How does a small helical protein grip a surface that mixes oily side chains, exposed backbone and charged groups? This site on a STAS domain-containing protein from Geodermatophilus presents all three, and a minibinder must cover the nonpolar parts without cutting polar groups off from their partners. The structures and binding effects that follow may be plausible, but all are computed, not measured.

Target sequence: MGGVHRLSAGSEPPSGASRVVHEDAGPVLHLLGDVDGPLVGQLRAEGVDERELVAVHVASVGYIDSAGLSLLVRWAQSAARDGRPAVLRHASPRFREVLDLAGISVLSTLEDDGRA

Starting binder sequence: SETVRESLKQLKELRDMFEELYKEAKEKEEEVKGESKERQEEMAEVVELTKITLDFTKEIIELVEEGGFFTEQQLVQLVETYKKSFEFLKSKL

The predicted pose of the binder on its target:
Amino acid sequence: MGGVHRLSAGSEPPSGASRVVHEDAGPVLHLLGDVDGPLVGQLRAEGVDERELVAVHVASVGYIDSAGLSLLVRWAQSAARDGRPAVLRHASPRFREVLDLAGISVLSTLEDDGRA
Amino acid sequence: SETVRESLKQLKELRDMFEELYKEAKEKEEEVKGESKERQEEMAEVVELTKITLDFTKEIIELVEEGGFFTEQQLVQLVETYKKSFEFLKSKL
């Protein structure tokens, strides 16, 4: 078992990609590029259950639309119902601005958890 | 509850305001085609952000109508946030 993160670095699509990395605390969803309807649909087709995520890693997100925001809000509210924080890792200033405009900051803990 | 009903009413008013703002932003985007590239890019961003905010406001309304998804405090805070978001986007036109 490698344990190595497999980002979509070798892919050429300008659109978004995702991958689930299993950490000791649970699954972490990594989002890259465009987080939109096509990506969310792909995640659902792959059986990714946002209710089980312990964190969402967004360092490489360049764009997010209402479908992507809906994914985040559903995850954040599920975490809240379980008494868990909804940890967003490495949100860029631009990404944070979109979350603030959309009001997601009210619903989530936007923490840089210190993982370099 | 009365707070939920009032918040829902305000969200629907904001949705209508964002829809109108989106139309204004699209008209402005057309008007600035003869201006600098920087100005055109600024307006394109405003159009995009307004569309995202409008579409997400619609999704929030649906979740509120289903019931039980947001606390009353969350709803009040969302309404206040969207009022600020509207003023911010409007100021960019």

Each variant is made from and compared with the working design, the best so far.

## Variant 1

Q: Binder Glu48 grazes target Tyr63, binder Leu63 grazes target Val73 and Arg74, and binder Ser85 rests on target Leu101, hydrogen-bonding to its backbone. What follows from changing glutamate 48 to glutamine, leucine 63 to aspartate and serine 85 to tyrosine?

A: The variant is expected to be a much weaker binder. No reliable complex emerges, so its contacts are unknown. Crowding at position 85 is plausible, but any of the replacements could contribute.

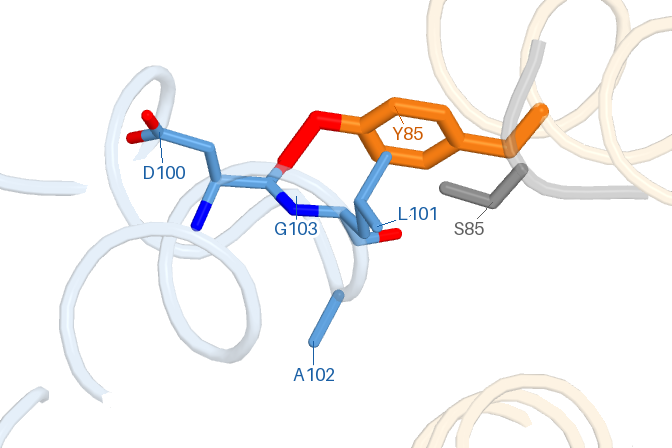
Serine 85 to tyrosine near target Leu101 and Ala102, with the old side chain gray, the new one orange and target residues blue. Only one of the repeated predictions is pictured each time, with dashes for its possible hydrogen bonds; the discussion ignores those that don't recur across predictions.

## Variant 2

Q: What if the binder's only replacement is serine 85 to tryptophan, at that same contact between helix 3 and target Leu101?

A: The calculation strongly disfavors it. Tryptophan still meets Leu101 and bonds to the target backbone there and at Asp100, but binder Glu45 loses its salt bridge to target Arg94, and binder Phe56 leaves target Ser70. The large ring probably fits only by shifting the rest of the interface.

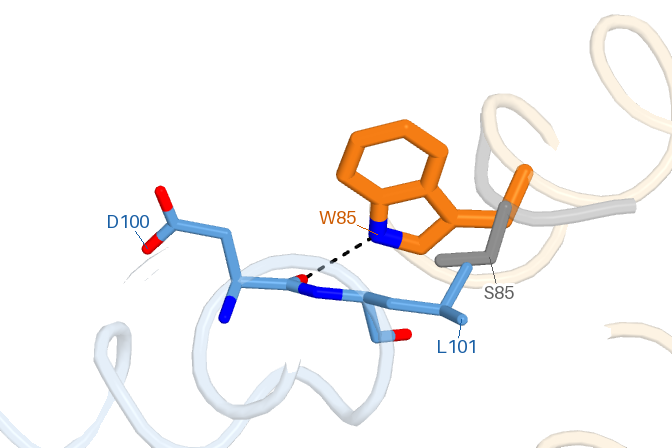
Serine 85 to tryptophan beside target Asp100 and Leu101.

## Variant 3

Q: The binder's Glu45 pairs with target Arg94, while its Leu49 and Leu78 lie against target Leu101 and Gly103, respectively. How do glutamate 45 to aspartate, leucine 49 to tryptophan and leucine 78 to serine fare together?

A: They are expected to reduce affinity sharply, and the binder cannot be placed with confidence. A shorter acid may miss the arginine, tryptophan may crowd, and serine offers little nonpolar surface, but these effects cannot be separated.

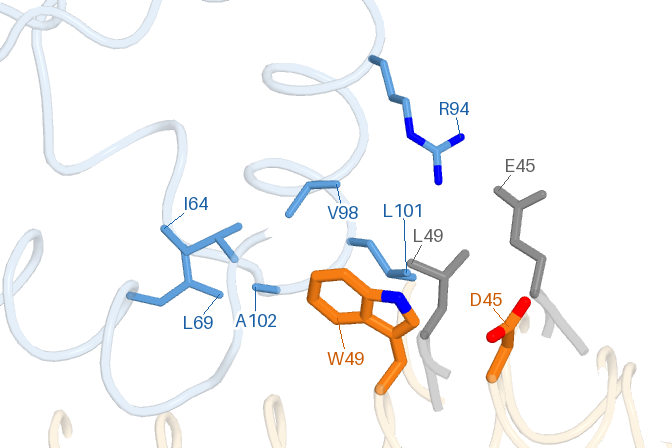
Leucine 49 to tryptophan and glutamate 45 to aspartate, with target Arg94, Val98 and Leu101.

## Variant 4

Q: On binder helix 2, Phe56 spreads across target Ser66, Leu69, Ser70, Val73, Ala102 and Ile104, while binder Glu48 and Leu63 only skim the surface. What about glutamate 48 to lysine, phenylalanine 56 to leucine and leucine 63 to lysine?

A: This variant is expected to be a stronger binder and becomes the working design. Leu56 keeps target Leu69, Ser70 and Ala102. Lys48 lies against target Tyr63 despite the like charge of target Arg94 nearby, and Lys63 finds no lasting partner. Binder Ile52 now reaches target Leu69, and binder Asp55 hydrogen-bonds to target Ser66. A smaller residue at 56 may let the helix settle, though no replacement can take the credit alone.

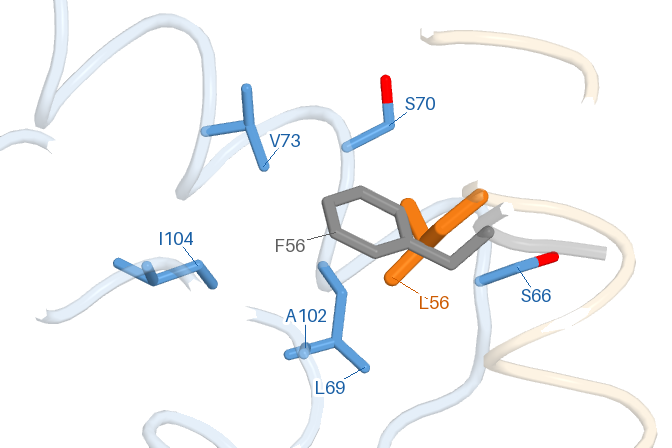
Phenylalanine 56 to leucine among target Leu69, Ser70, Val73 and Ala102.

## Variant 5

Q: Binder Gln74, on helix 3, hydrogen-bonds to target Gln77 and touches target Leu107. What does glutamine 74 to leucine do?

A: It is expected to reduce affinity greatly. Leucine contacts target Val106 in place of both former partners. Having no amide, it cannot make the side-chain hydrogen bond, which may be part of the cost.

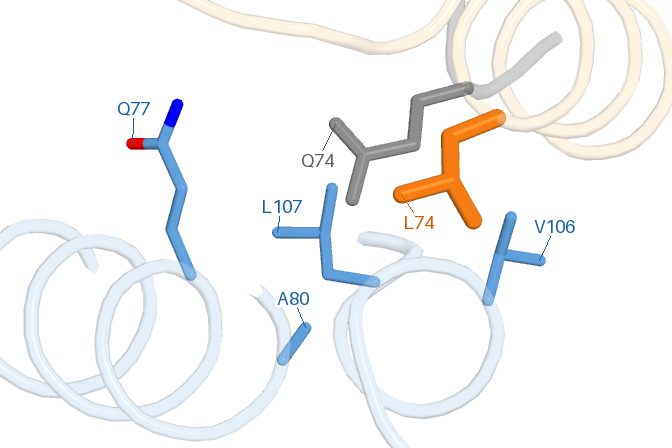
Glutamine 74 to leucine near target Gln77, Val106 and Leu107.

## Variant 6

Q: Near the end of helix 3, binder Phe88 now only brushes target Leu101. How does phenylalanine 88 to tyrosine compare?

A: Predicted affinity is essentially unchanged, and the working design keeps phenylalanine. Tyrosine sits more fully against Leu101, but its hydroxyl gains no hydrogen bond to the target, which may explain the indifference.

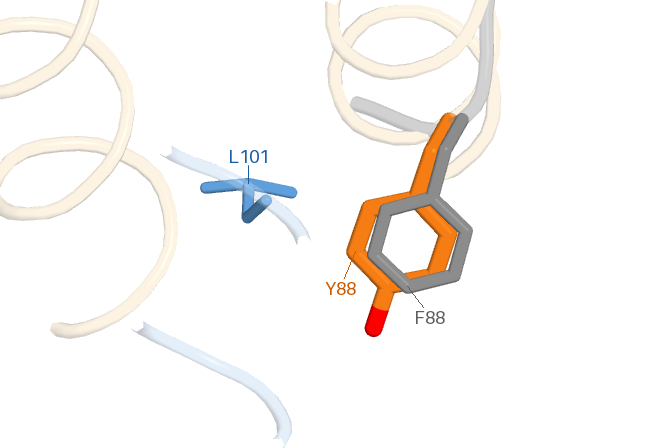
Phenylalanine 88 to tyrosine beside target Leu101.

## Variant 7

Q: Binder Leu56 meets target Leu69, Ser70 and Ala102. Phe69, in the binder's loop, makes backbone hydrogen bonds with target Gln77 and Arg81, and binder Leu78 covers target Gly103, Val106 and Leu107. What comes of leucine 56 to tyrosine, phenylalanine 69 to tryptophan and leucine 78 to tyrosine?

A: A far weaker binder is expected. Tyr56 bonds to target Ser70 but leaves Leu69, Trp69 touches its partners without the backbone bonds, and Tyr78 keeps the same neighbors. Binder Asp55 also loses its bond to target Ser66. Together, the larger side chains probably reseat the binder.

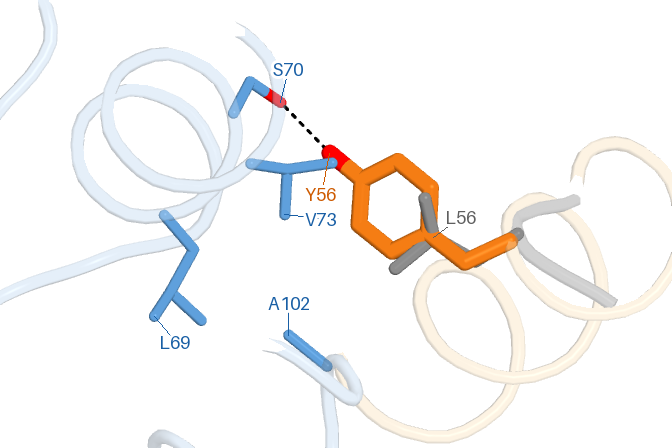
Leucine 56 to tyrosine near target Leu69, Ser70 and Val73, with the old binder overlaid on the new pose.

## Variant 8

Q: Binder Tyr82, on helix 3, lies against target Ala102 and hydrogen-bonds to its backbone. What is the effect of tyrosine 82 to lysine?

A: The replacement is heavily disfavored by the calculation. Lysine keeps the hydrogen bond but loses the packing on Ala102, and contacts along binder helix 2 rearrange. A flexible, charged chain apparently cannot stand in for the flat ring.

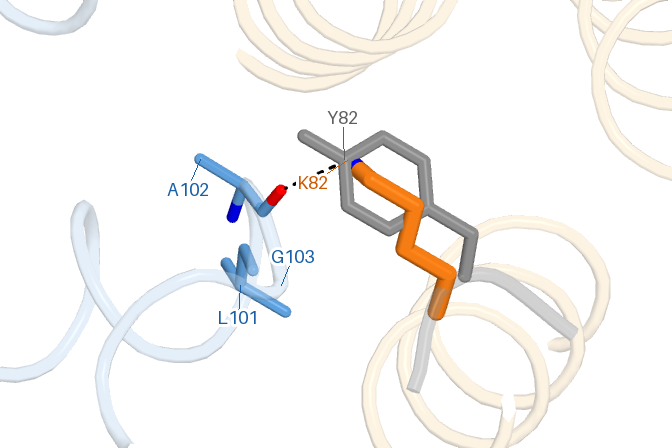
Tyrosine 82 to lysine beside target Leu101, Ala102 and Gly103.

## Variant 9

Q: In the binder's loop, the backbone of Gly68 hydrogen-bonds to target Arg81. What happens with glycine 68 to glutamine?

A: The variant is expected to be a weaker binder. That bond disappears, and glutamine makes no consistent contact in return. Glycine permits backbone angles that other residues find costly, so the loop may need it to face the arginine.

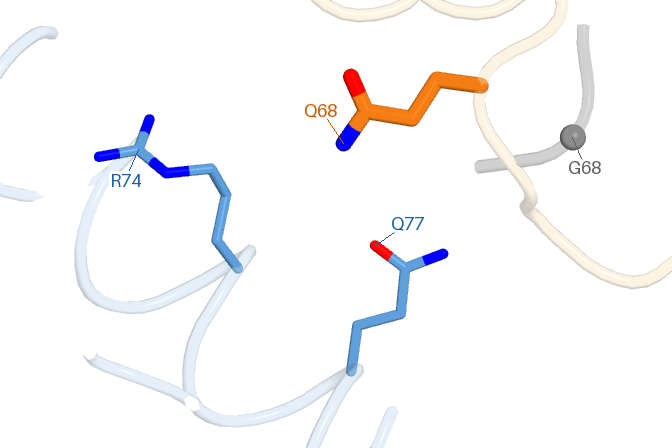
Glycine 68 to glutamine near target Arg74 and Gln77, with the old binder overlaid on the new pose.

## Variant 10

Q: Binder Glu59, on helix 2, hydrogen-bonds to target Ser70. Where does glutamate 59 to histidine lead?

A: It is expected to reduce affinity. Histidine merely grazes target Ser66, and the Ser70 bond is gone, as is the bond from binder Asp55 to Ser66. Glutamate's reach and carboxylate likely suit the serine hydroxyl better.

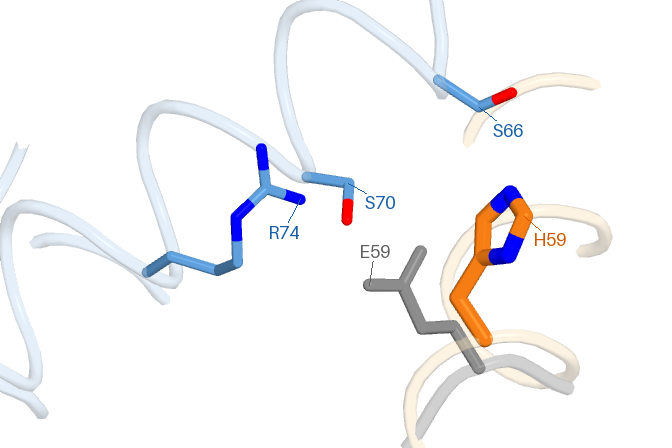
Glutamate 59 to histidine with target Ser66, Ser70 and Arg74.

## Variant 11

Q: The binder's own Gln77, on helix 3, leans on target Val106. How does glutamine 77 to tyrosine fare?

A: The calculation disfavors it by a wide margin. Tyrosine still touches Val106, so the contacts do not explain the result.

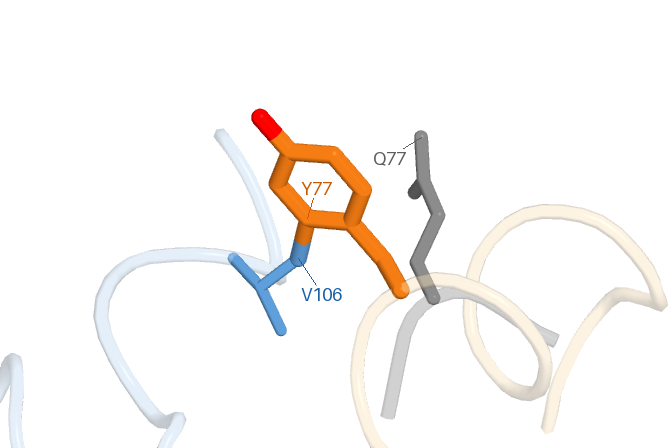
Binder glutamine 77 to tyrosine beside target Val106.

## Variant 12

Q: Binder Ile52, on helix 2, nestles against target Asp65 and Leu69. What should we expect from isoleucine 52 to glutamine?

A: Much weaker binding is predicted. Glutamine hydrogen-bonds to the backbone of target Ile64 but gives up both packing contacts. The new bond probably cannot repay the lost nonpolar contact and the cost of taking an amide out of water.

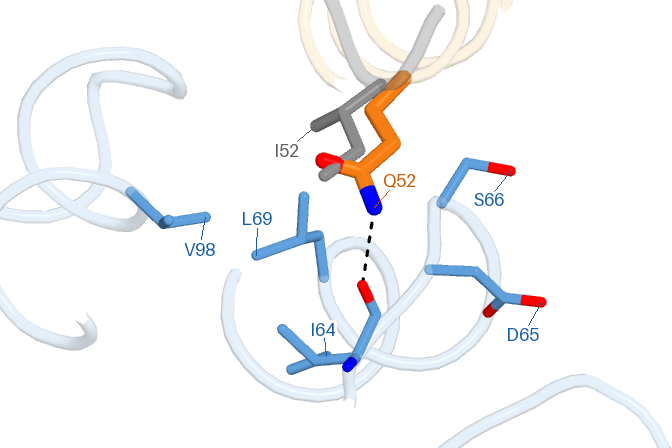
Isoleucine 52 to glutamine near target Ile64, Asp65 and Leu69.

## Variant 13

Q: Return to binder Tyr82, which both covers and hydrogen-bonds to target Ala102. What about tyrosine 82 to valine?

A: This is expected to reduce affinity severely. Valine scarcely reaches target Gly103 and makes neither contact with Ala102, while binder Leu78 slips off Gly103. Taken with the lysine variant, this suggests that the position needs a ring and a hydrogen-bond donor together.

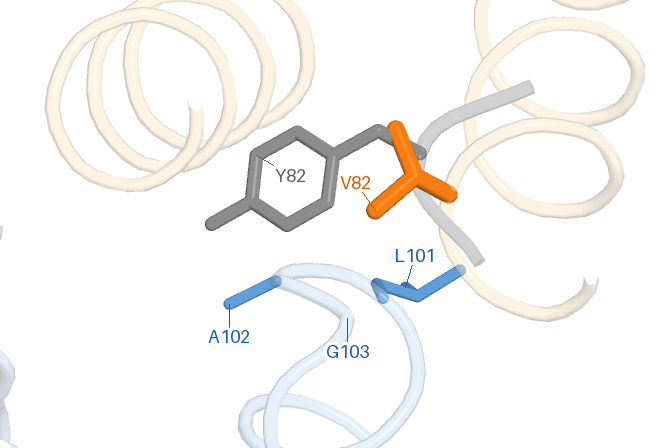
Tyrosine 82 to valine beside target Leu101, Ala102 and Gly103.

## Variant 14

Q: Binder Gln77 still rests on target Val106. What does glutamine 77 to alanine bring?

A: The calculation has no real preference, so glutamine stays. Alanine retains the Val106 contact, and binder Lys63 now touches target Gln77. The binder's amide seems dispensable here, so tyrosine's difficulty may have been bulk.

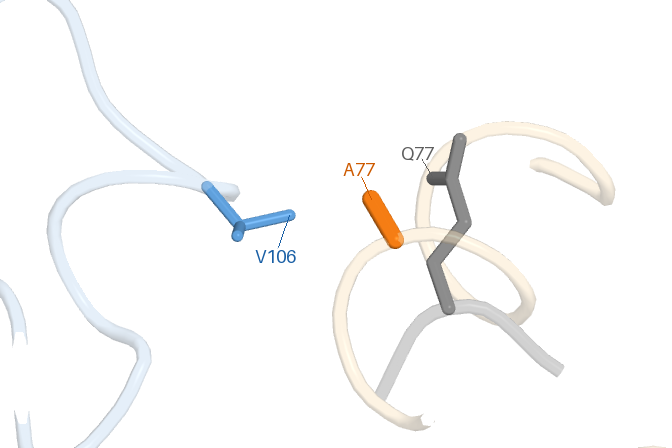
Binder glutamine 77 to alanine beside target Val106.

## Variant 15

Q: Binder Gln74 bridges target Gln77 and Leu107. How does the design respond to glutamine 74 to serine?

A: It is expected to be a much weaker binder. Serine keeps the hydrogen bond to target Gln77 but misses Leu107, and binder helix 2 loses contacts with target Tyr63, Ser66 and Leu69. Making the bond with a shorter side chain may pull the binder out of position.

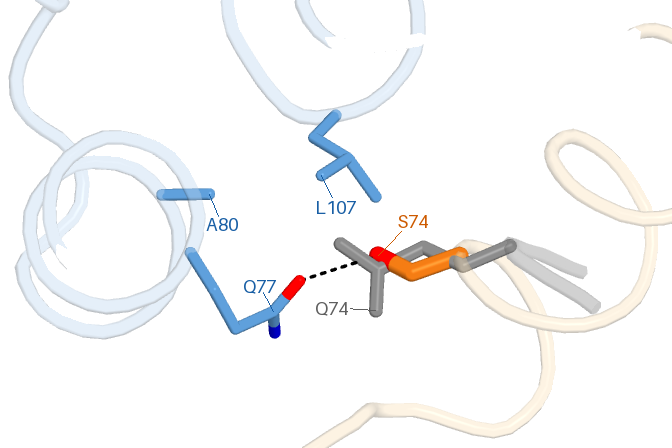
Glutamine 74 to serine near target Gln77, Ala80 and Leu107.

## Variant 16

Q: Binder Leu56 touches target Leu69, Ser70 and Ala102. What follows from leucine 56 to isoleucine, which moves the branch toward the backbone?

A: The replacement is expected to enhance affinity and enters the working design. Ile56 itself keeps only Leu69, but binder Glu59 gains target Val73 and binder Tyr82 gains target Gly103. The new shape may seat its neighbors better. Binder Gln74 leaves target Leu107, so that contact alone is unlikely to explain glutamine's value.

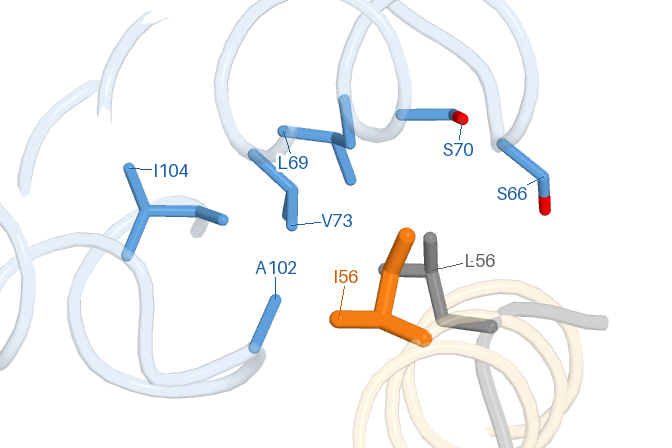
Leucine 56 to isoleucine among target Leu69, Ser70, Val73 and Ala102.

## Variant 17

Q: Binder Leu49 and Ser85 both touch target Leu101, the serine also bonding to its backbone, and binder Ile56 meets target Leu69. What results from leucine 49 to lysine, isoleucine 56 to leucine and serine 85 to aspartate?

A: The combination is strongly disfavored by the calculation and yields no trustworthy pose. It undoes the previous gain and puts charged groups beside nonpolar Leu101, where burying them is probably costly. Each replacement's share is unknown.

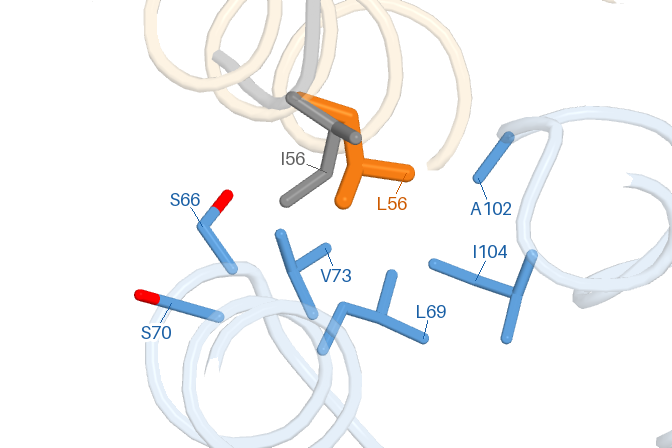
Isoleucine 56 to leucine near target Leu69, Ser70 and Ala102, with the variant overlaid on the earlier design's pose.

## The resulting design

Variant 16 is the best overall and is expected to be a much stronger binder than the start. It carries glutamate 48 to lysine, phenylalanine 56 to isoleucine and leucine 63 to lysine.

Final binder sequence: SETVRESLKQLKELRDMFEELYKEAKEKEEEVKGESKERQEEMAEVVKLTKITLDITKEIIEKVEEGGFFTEQQLVQLVETYKKSFEFLKSKL

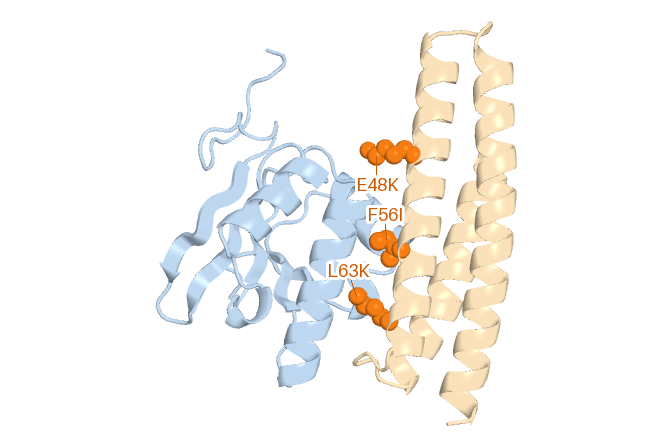
The final complex, with the target pale blue, the binder pale orange and side chains that differ from the start as orange spheres.

What does this target want from a binder? On helix 2, the predictions favor branched nonpolar side chains, Ile52 and Ile56, against target Leu69. Beside them, binder Asp55 and Glu59 hydrogen-bond to target Ser66 and Ser70. Binder Glu45 pairs with target Arg94 and binder Leu49 covers target Leu101, though neither is tested alone, nor are the new lysines.

In the binder's loop and helix 3, the predictions favor glycine at 68, a long polar glutamine at 74, tyrosine at 82 against the backbone of target Ala102, and a small serine at 85 beside target Leu101. Binder position 77 tolerates alanine, and 88 tolerates tyrosine. The predictions argue against large rings at 77 and 85, against trading packing for a hydrogen bond at 52 and, more tentatively, against charges next to target Leu101.